The target is a DUF6221 family protein from Nonomuraea.

Target sequence: MSRLYDELSTREPGTATPSFDVQQARDMVAWLRTTLTGTQVLAERAEGGTVAWHIQASDHQFVDLASRLAGGSVMPVTYGGDQGAMMRRDAEHAVRHHPLHEYEIAKYHLSLLDQHAIQEEKIYRYDDGGGRGLVPFATCAYCDTGNPYEAPHMGYPCPTIRGLIHAHRDLPGFNPEWTEQ

Starting binder sequence: SPELERDREILREAIEIARGLSEEVEEFFRRTLDSGDETSIRNNARLAEAYQEEGDEALVEVFARALR

Computed backbone of the complex, before any changes:
């Protein structure tokens, strides 16, 4: 069924500005992919072959982190002398977010980015002058219904990718125009 | 603008770094700079600057992997 039918049967005039949909989607995806890949590269470089971090046994308020090497040896991650380098609550947070864990989360998010890929279409919609024409439009390959007669096509980013973009909005290269704030 | 020229300078440095390490990443930064697309230039300059702080090889590895 053609994309033309989808637009003619379900879309209301003037609901989006089509001139930036596809390129903005590409920019978002490229930025997000680079950012998530960067998380993985940094995690690989931080570990040097260790799997996870742990708090060294202590009942002090300040503690040190360590990791377990292959063979069972312990490698220190922080050195704080007698007291430990980190407050316990900060150390607990750091252990929960150790590099291998962050690597695997980024891997999953990259798989979501692959699954929710940009699907570039041309859709028929009204322009500001009252005419109709085919305009480029980005949709989500996973979330798009594909039914030309029922639901309006969801623009890109889909809710899943919106969530990923929002969660990473404090990272370098983020464009504030990609969110409502 | 001064901000855009700074971003362009960052990309020129990234091109030089990539030239010794990855033709594909060098080409990507060159195309970005040559495009004149201010959004793409800014976004990639900020990413490149951030990863260069981790080292030239980290910068190139991130972009090489992401481009695949």
């Amino acid at each position: 069924m053609s994309r033309l039918y989808d637009e003619l049967s379900t879309r209301e005039p003037g609901t989006a500005t089509p001139s930036f949909d596809v390129q903005q989607a590409r920019d978002m995806v490229a930025w997000l992919r680079t950012t998530l890949t960067g998380t993985q590269v940094l995690a690989e470089r931080a570990e040097g072959g260790t799997v996870a971090w742990h708090i060294q046994a202590s009942d002090h308020q300040f503690v040190d982190l360590a990791s377990r090497l292959a063979g069972g040896s312990v490698m220190p991650v922080t050195y704080g002398g007698d007291q430990g380098a980190m407050m316990r609550r900060d150390a607990e947070h750091a252990v929960r977010h150790h590099p291998l864990h962050e690597y695997e989360i980024a891997k999953y998010h990259l798989s979501l980015l692959d699954q929710h890929a940009i699907q570039e279409e041309k859709i028929y919609r009204y322009d500001d002058g009252g005419g109709r024409g085919l305009v480029p439009f980005a949709t989500c390959a996973y979330c798009d219904t594909g039914n030309p007669y029922e639901a309006p096509h969801m623009g890109y980013p889909c809710p899943t990718i919106r969530g990923l973009i929002h969660a990473h909005r404090d990272l370098p290269g983020f464009n504030p125009e990609w969110t409502e704030q | 603008s001064p901000e855009l020229e700074r971003d362009r300078e960052i990309l020129r440095e990234a091109i030089e770094i990539a030239r010794g390490l990855s033709e594909e990443v060098e080409e990507f930064f060159r195309r970005t700079l040559d495009s004149g697309d201010e959004t793409s230039i800014r976004n990639n300059a900020r990413l490149a600057e951030a990863y260069q702080e981790e080292g030239d090889e980290a910068l190139v590895e991130v972009f090489a992997r992401a481009l695949r």

All structures and changes in binding described here are computed predictions, not measurements.

Which better describes the Y51N/E54L mutant: a stronger predicted binder than the starting design, or a weaker one?

Result: A much weaker one, as modelled. In binder helix 3, Tyr51 lies against the target's Gly38 and Leu42, whereas the smaller, polar Asn only grazes target Thr34. Leu54 keeps Glu54's contact with target Leu42 but loses a backbone hydrogen bond to target Arg45. The binder shifts, and the lost aromatic surface may be partly responsible.

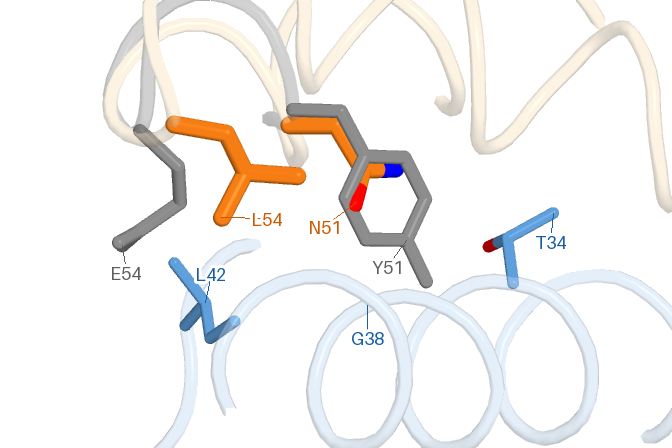
Y51N/E54L near target Thr34, Gly38 and Leu42, with old side chains gray, new ones orange and target residues blue. In every panel, a dashed line is a polar contact in that particular model; the text goes by what most predictions agree on, which may be fewer bonds.

Is the predicted effect of L47R/V62H on affinity positive, negative, or null?

Result: Strongly negative. Leu47 in binder helix 3 rests on the target's Trp31 and Thr34, and Val62 in helix 4 on its Gly38 and Val41. The mutant cannot be placed reliably, perhaps because these patches suit compact hydrocarbon better than larger, polar groups.

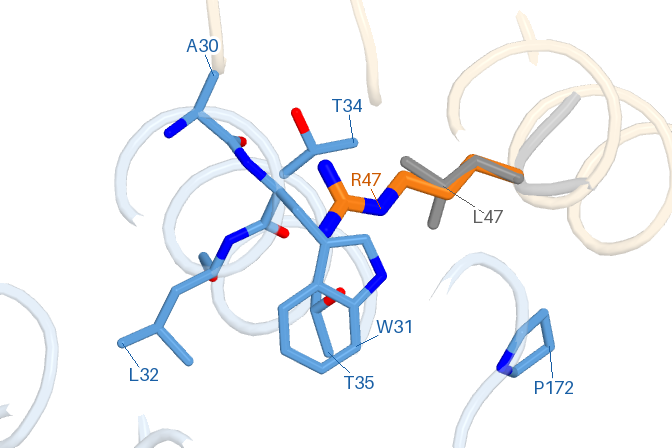
L47R, overlaid on the earlier pose, near target Trp31 and Thr34.

Is it true, as a colleague thinks, that N43H/R65S is predicted to bind more poorly than the working design?

Result: Yes, far more poorly, and its modelled position is uncertain. Binder Asn43 only brushes the target's Gly173, Asn175 and Trp178, while binder Arg65 lies on target Thr37 and forms a salt bridge with Glu44. Ser cannot supply that charge, and His may crowd the target's loop.

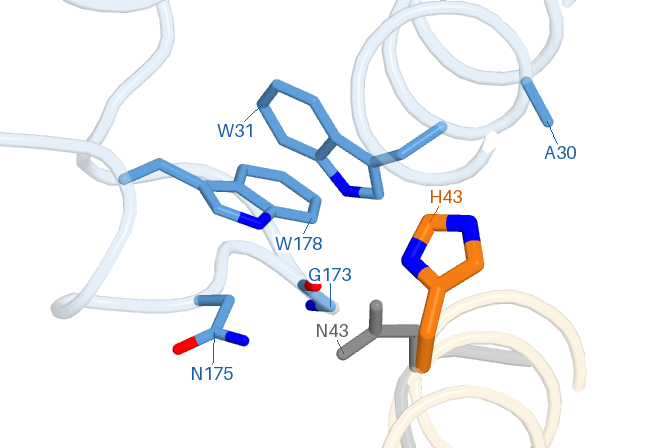
N43H, overlaid on the earlier pose, near target Gly173, Asn175 and Trp178.

What happens to predicted binding with E61D/A66P?

Result: It gets much weaker, and no dependable complex emerges. In binder helix 4, Glu61 touches the target's Val41, and Ala66 its Thr34 and Thr37. Asp has less reach, and Pro, lacking a backbone amide hydrogen, probably distorts the helix.

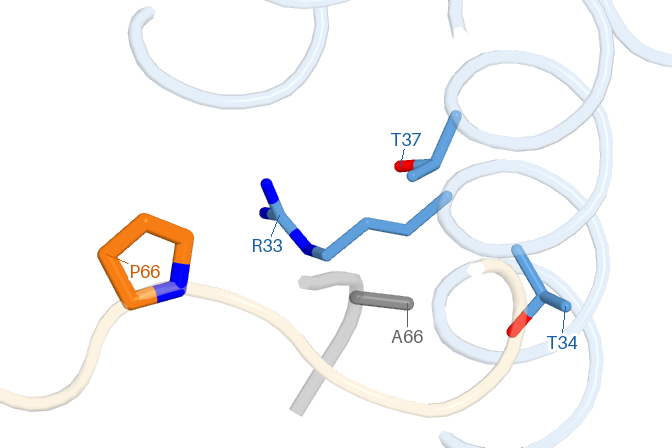
A66P, overlaid on the earlier pose, near target Thr34 and Thr37.

How does R42L/A50P/E61K/R65H affect recognition of the target?

Result: Predicted recognition suffers greatly, leaving the binding mode unresolved. Binder Arg42 only skims target Asn175, but Ala50 sits against target Pro172. Proline within helix 3 is one plausible cause. Others are the replacement of Glu61 beside target Val41 and of Arg65, the partner of target Glu44.

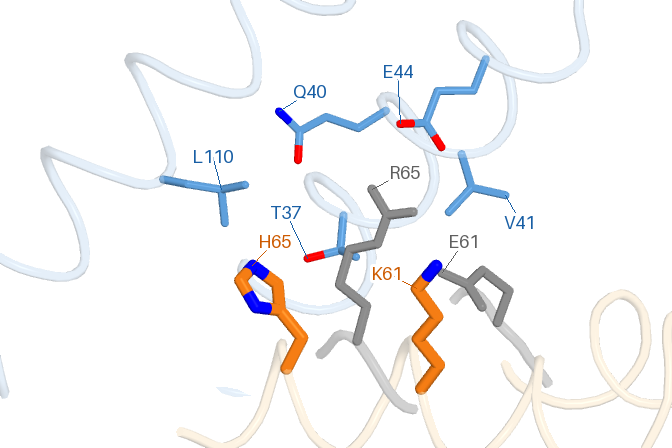
R65H and E61K near target Thr37, Val41 and Glu44.

Is the F28Y/E57D mutant a stronger or a weaker predicted binder than the working design?

Result: A stronger one, as modelled, and it becomes the working design. Neither original residue holds a steady target contact. Now Asp57 in helix 4 forms a salt bridge with the target's Arg45, Tyr28 in helix 2 grazes its Ala30, and binder Asn43 settles against its Gly173. The shorter acid may present its charge better, though neither mutation is tested alone.

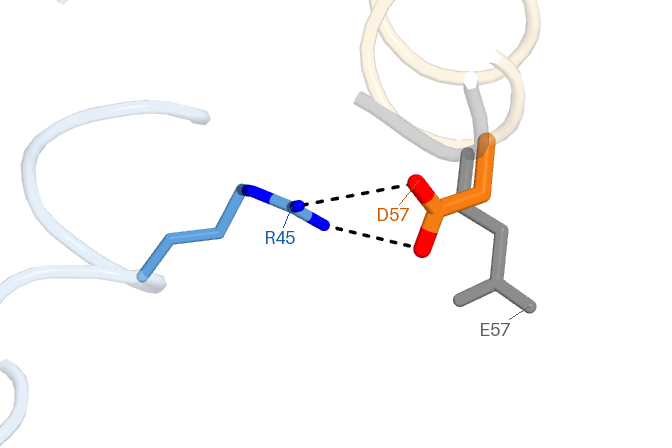
E57D with target Arg45.

Is the computed effect of L47M/Y51I/D57S/E61D on affinity positive, negative, or null?

Result: Markedly negative. Binder Met47 keeps Leu's contacts with target Trp31 and Thr34, but Ile51 gives up Tyr's with target Gly38 and Leu42. Ser57 reduces the salt bridge with target Arg45 to a hydrogen bond. Asp61 loses target Val41 yet remains near the like charge of Glu44. These losses probably add up.

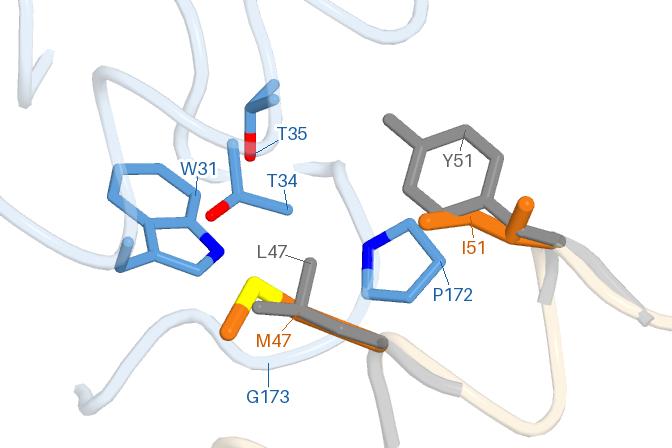
L47M and Y51I near target Trp31, Thr34 and Pro172.

A colleague expects N43Q/A50I/D57L/E61M to bind more poorly than the working design. Do the predictions agree?

Result: Yes, by a wide margin, and they give no trustworthy placement. Leu cannot replace binder Asp57's salt bridge to target Arg45, and Met61 alters the contact with target Val41. Gln43 and Ile50 add bulk facing the target's Gly173 and Pro172, where room may be limited.

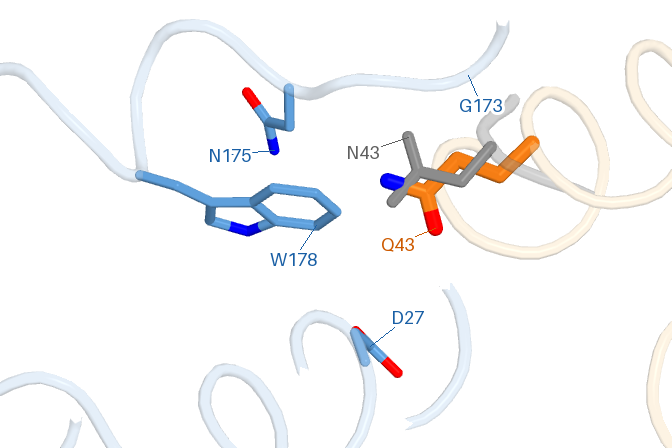
N43Q near target Gly173, Asn175 and Trp178.

What becomes of modelled binding if we go with N43E/E61R?

Result: It weakens sharply, with no clear docking position. Binder Glu61 touches target Val41 and lies near Glu44, so reversing its charge looks attractive, but target Arg45 is also close and could repel Arg. Glu43 also brings length and charge to the spot where Asn meets target Gly173 and Trp178.

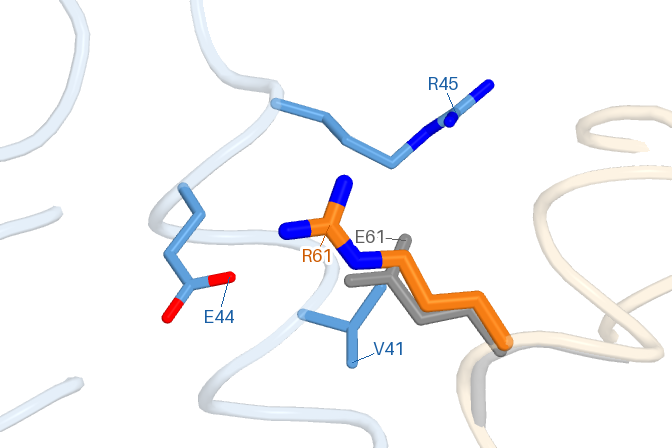
E61R, overlaid on the earlier pose, near target Val41, Glu44 and Arg45.

What does T32L/L47H/D57W/A58K do to recognition of the target?

Result: Recognition is predicted to suffer badly. Binder position 32 makes no steady contact either way, and His47 keeps target Trp31 and Thr34 while adding Gly173. Trp57 lies on target Val41 and Arg45 without a salt bridge, and Lys58 touches target Leu42 where Ala met Arg45. Binder Tyr51 leaves target Gly38. New hydrogen bonds to target Gln24 and Asp27 apparently fail to compensate.

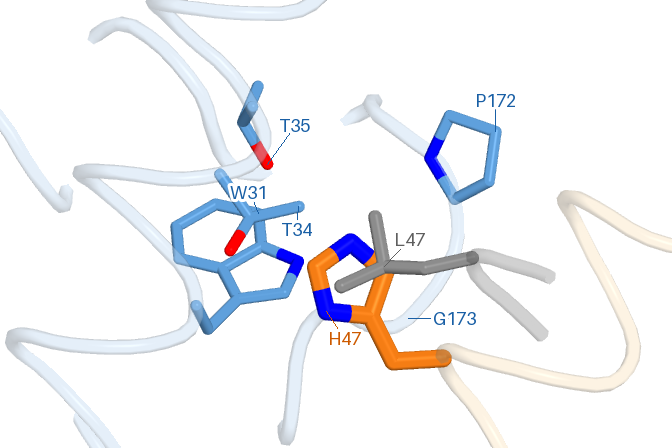
L47H near target Trp31, Thr34 and Gly173.

Which describes D57Q/V62A, a stronger or a weaker predicted binder than the working design?

Result: A far weaker one, whose modelled position is doubtful. Gln57 removes the charge that pairs with the target's Arg45, and Ala62 offers less hydrocarbon than Val to its Gly38 and Val41. Either could account for the drop.

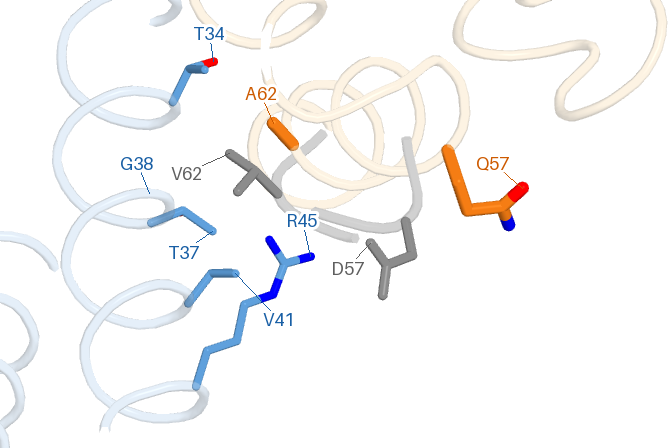
V62A and D57Q near target Gly38, Val41 and Arg45.

Is the expected effect of T39S/A58V on affinity positive, negative, or null?

Result: Positive, and both mutations are carried forward. In helix 4, Val58 rests on target Arg45 as Ala did, perhaps covering more of its aliphatic stem. In helix 3, Ser39 keeps Thr's faint touch on target Asn175 but not on Asp27. Binder Tyr51 and Glu54 leave target Leu42, and Glu54 loses its backbone hydrogen bond to Arg45, so the contacts do not readily explain the gain.

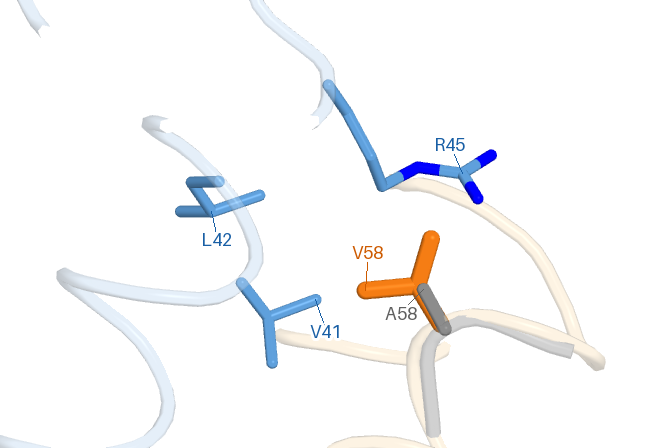
A58V near target Val41, Leu42 and Arg45.

Is a colleague correct that S40A/N43S/R46A/Q52A is predicted to bind more poorly than the working design?

Result: No, it is predicted to bind more strongly, and it becomes the working design. All four sites are in binder helix 3. Where Asn43 touched target Trp178, Ser lies against target Gly173 and hydrogen-bonds to its backbone. Ala46 meets target Pro172, whereas Arg met Gly173. Position 40 still only brushes target Asp27, and 52 has no steady contact. Smaller side chains may let the helix fit this loop better, consistent with the losses in mutants carrying His, Gln or Glu at 43.

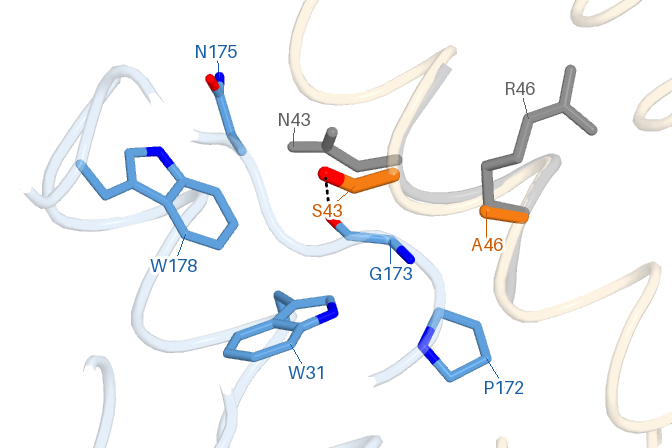
N43S and R46A near target Pro172, Gly173 and Trp178.

What happens to computed binding with S39R/V62N?

Result: It falls steeply, and the complex cannot be modelled with confidence. In the working design, binder Ser39 now hydrogen-bonds to target Asn175, an arrangement the much longer Arg is unlikely to preserve. Asn62 puts a polar amide where Val covers target Gly38 and Val41.

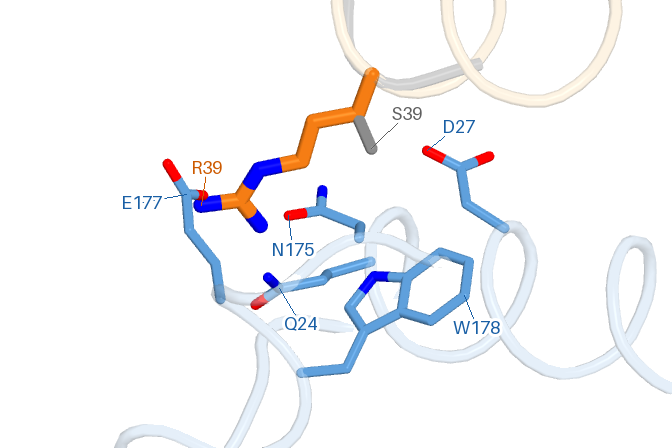
S39R, overlaid on the earlier pose, near target Asp27 and Asn175.

How does S39R/F63Q affect how well the binder recognises the target?

Result: Predicted recognition suffers, so the working design stays. Binder Arg39 trades the hydrogen bond to target Asn175 for a salt bridge with target Asp21 and a hydrogen bond to Gln24. Gln63 only grazes target Thr34, on which Phe rested, and binder Arg65 loses a contact with target Val41. Since Arg39 is accommodated here, the steeper fall of S39R/V62N probably owes much to Asn62.

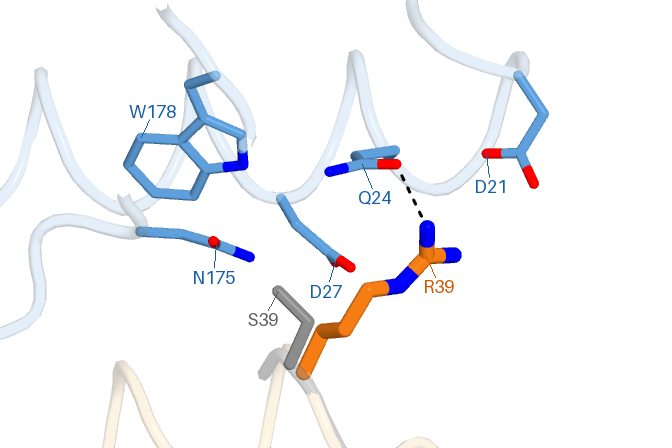
S39R near target Asp21, Gln24 and Asn175.

The best design overall carries F28Y/T39S/S40A/N43S/R46A/Q52A/E57D/A58V. It is predicted to bind far better than the starting design, with a confidently modelled interface.

Final binder sequence: SPELERDREILREAIEIARGLSEEVEEYFRRTLDSGDESAIRSNAALAEAYAEEGDDVLVEVFARALR

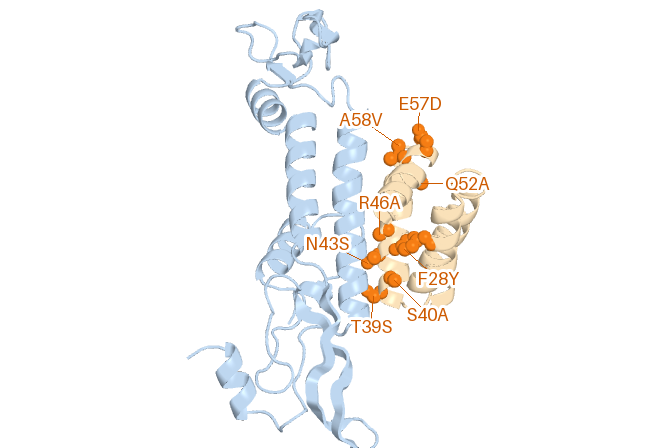
The final complex, with the target pale blue, the binder pale orange and side chains that differ from the start as orange spheres.

The predictions favor a binder whose helices 3 and 4 cover the target's helical face from Trp31 to Arg45 with largely nonpolar side chains. Binder Leu47 meets target Trp31 and Thr34, Tyr51 meets Gly38, Val62 meets Gly38 and Val41, and Phe63 and Ala66 meet Thr34. At one end of that face they favor charge pairing: binder Asp57 with target Arg45, supported by Val58, and binder Arg65 with target Glu44. Against the target's loop they favor small residues, with binder Ser39 and Ser43 hydrogen-bonding to Asn175 and the Gly173 backbone, and Ala46 and Ala50 touching Pro172.

They disfavor proline in the contact helices, bulk facing the loop, polar replacements for the binder's Leu47, Tyr51, Val62 or Phe63, and loss of either salt bridge. Every mutant replacing binder Glu61 also fares poorly, despite that residue's closeness to target Glu44. Because the mutations always come in groups, each single-position preference remains an inference.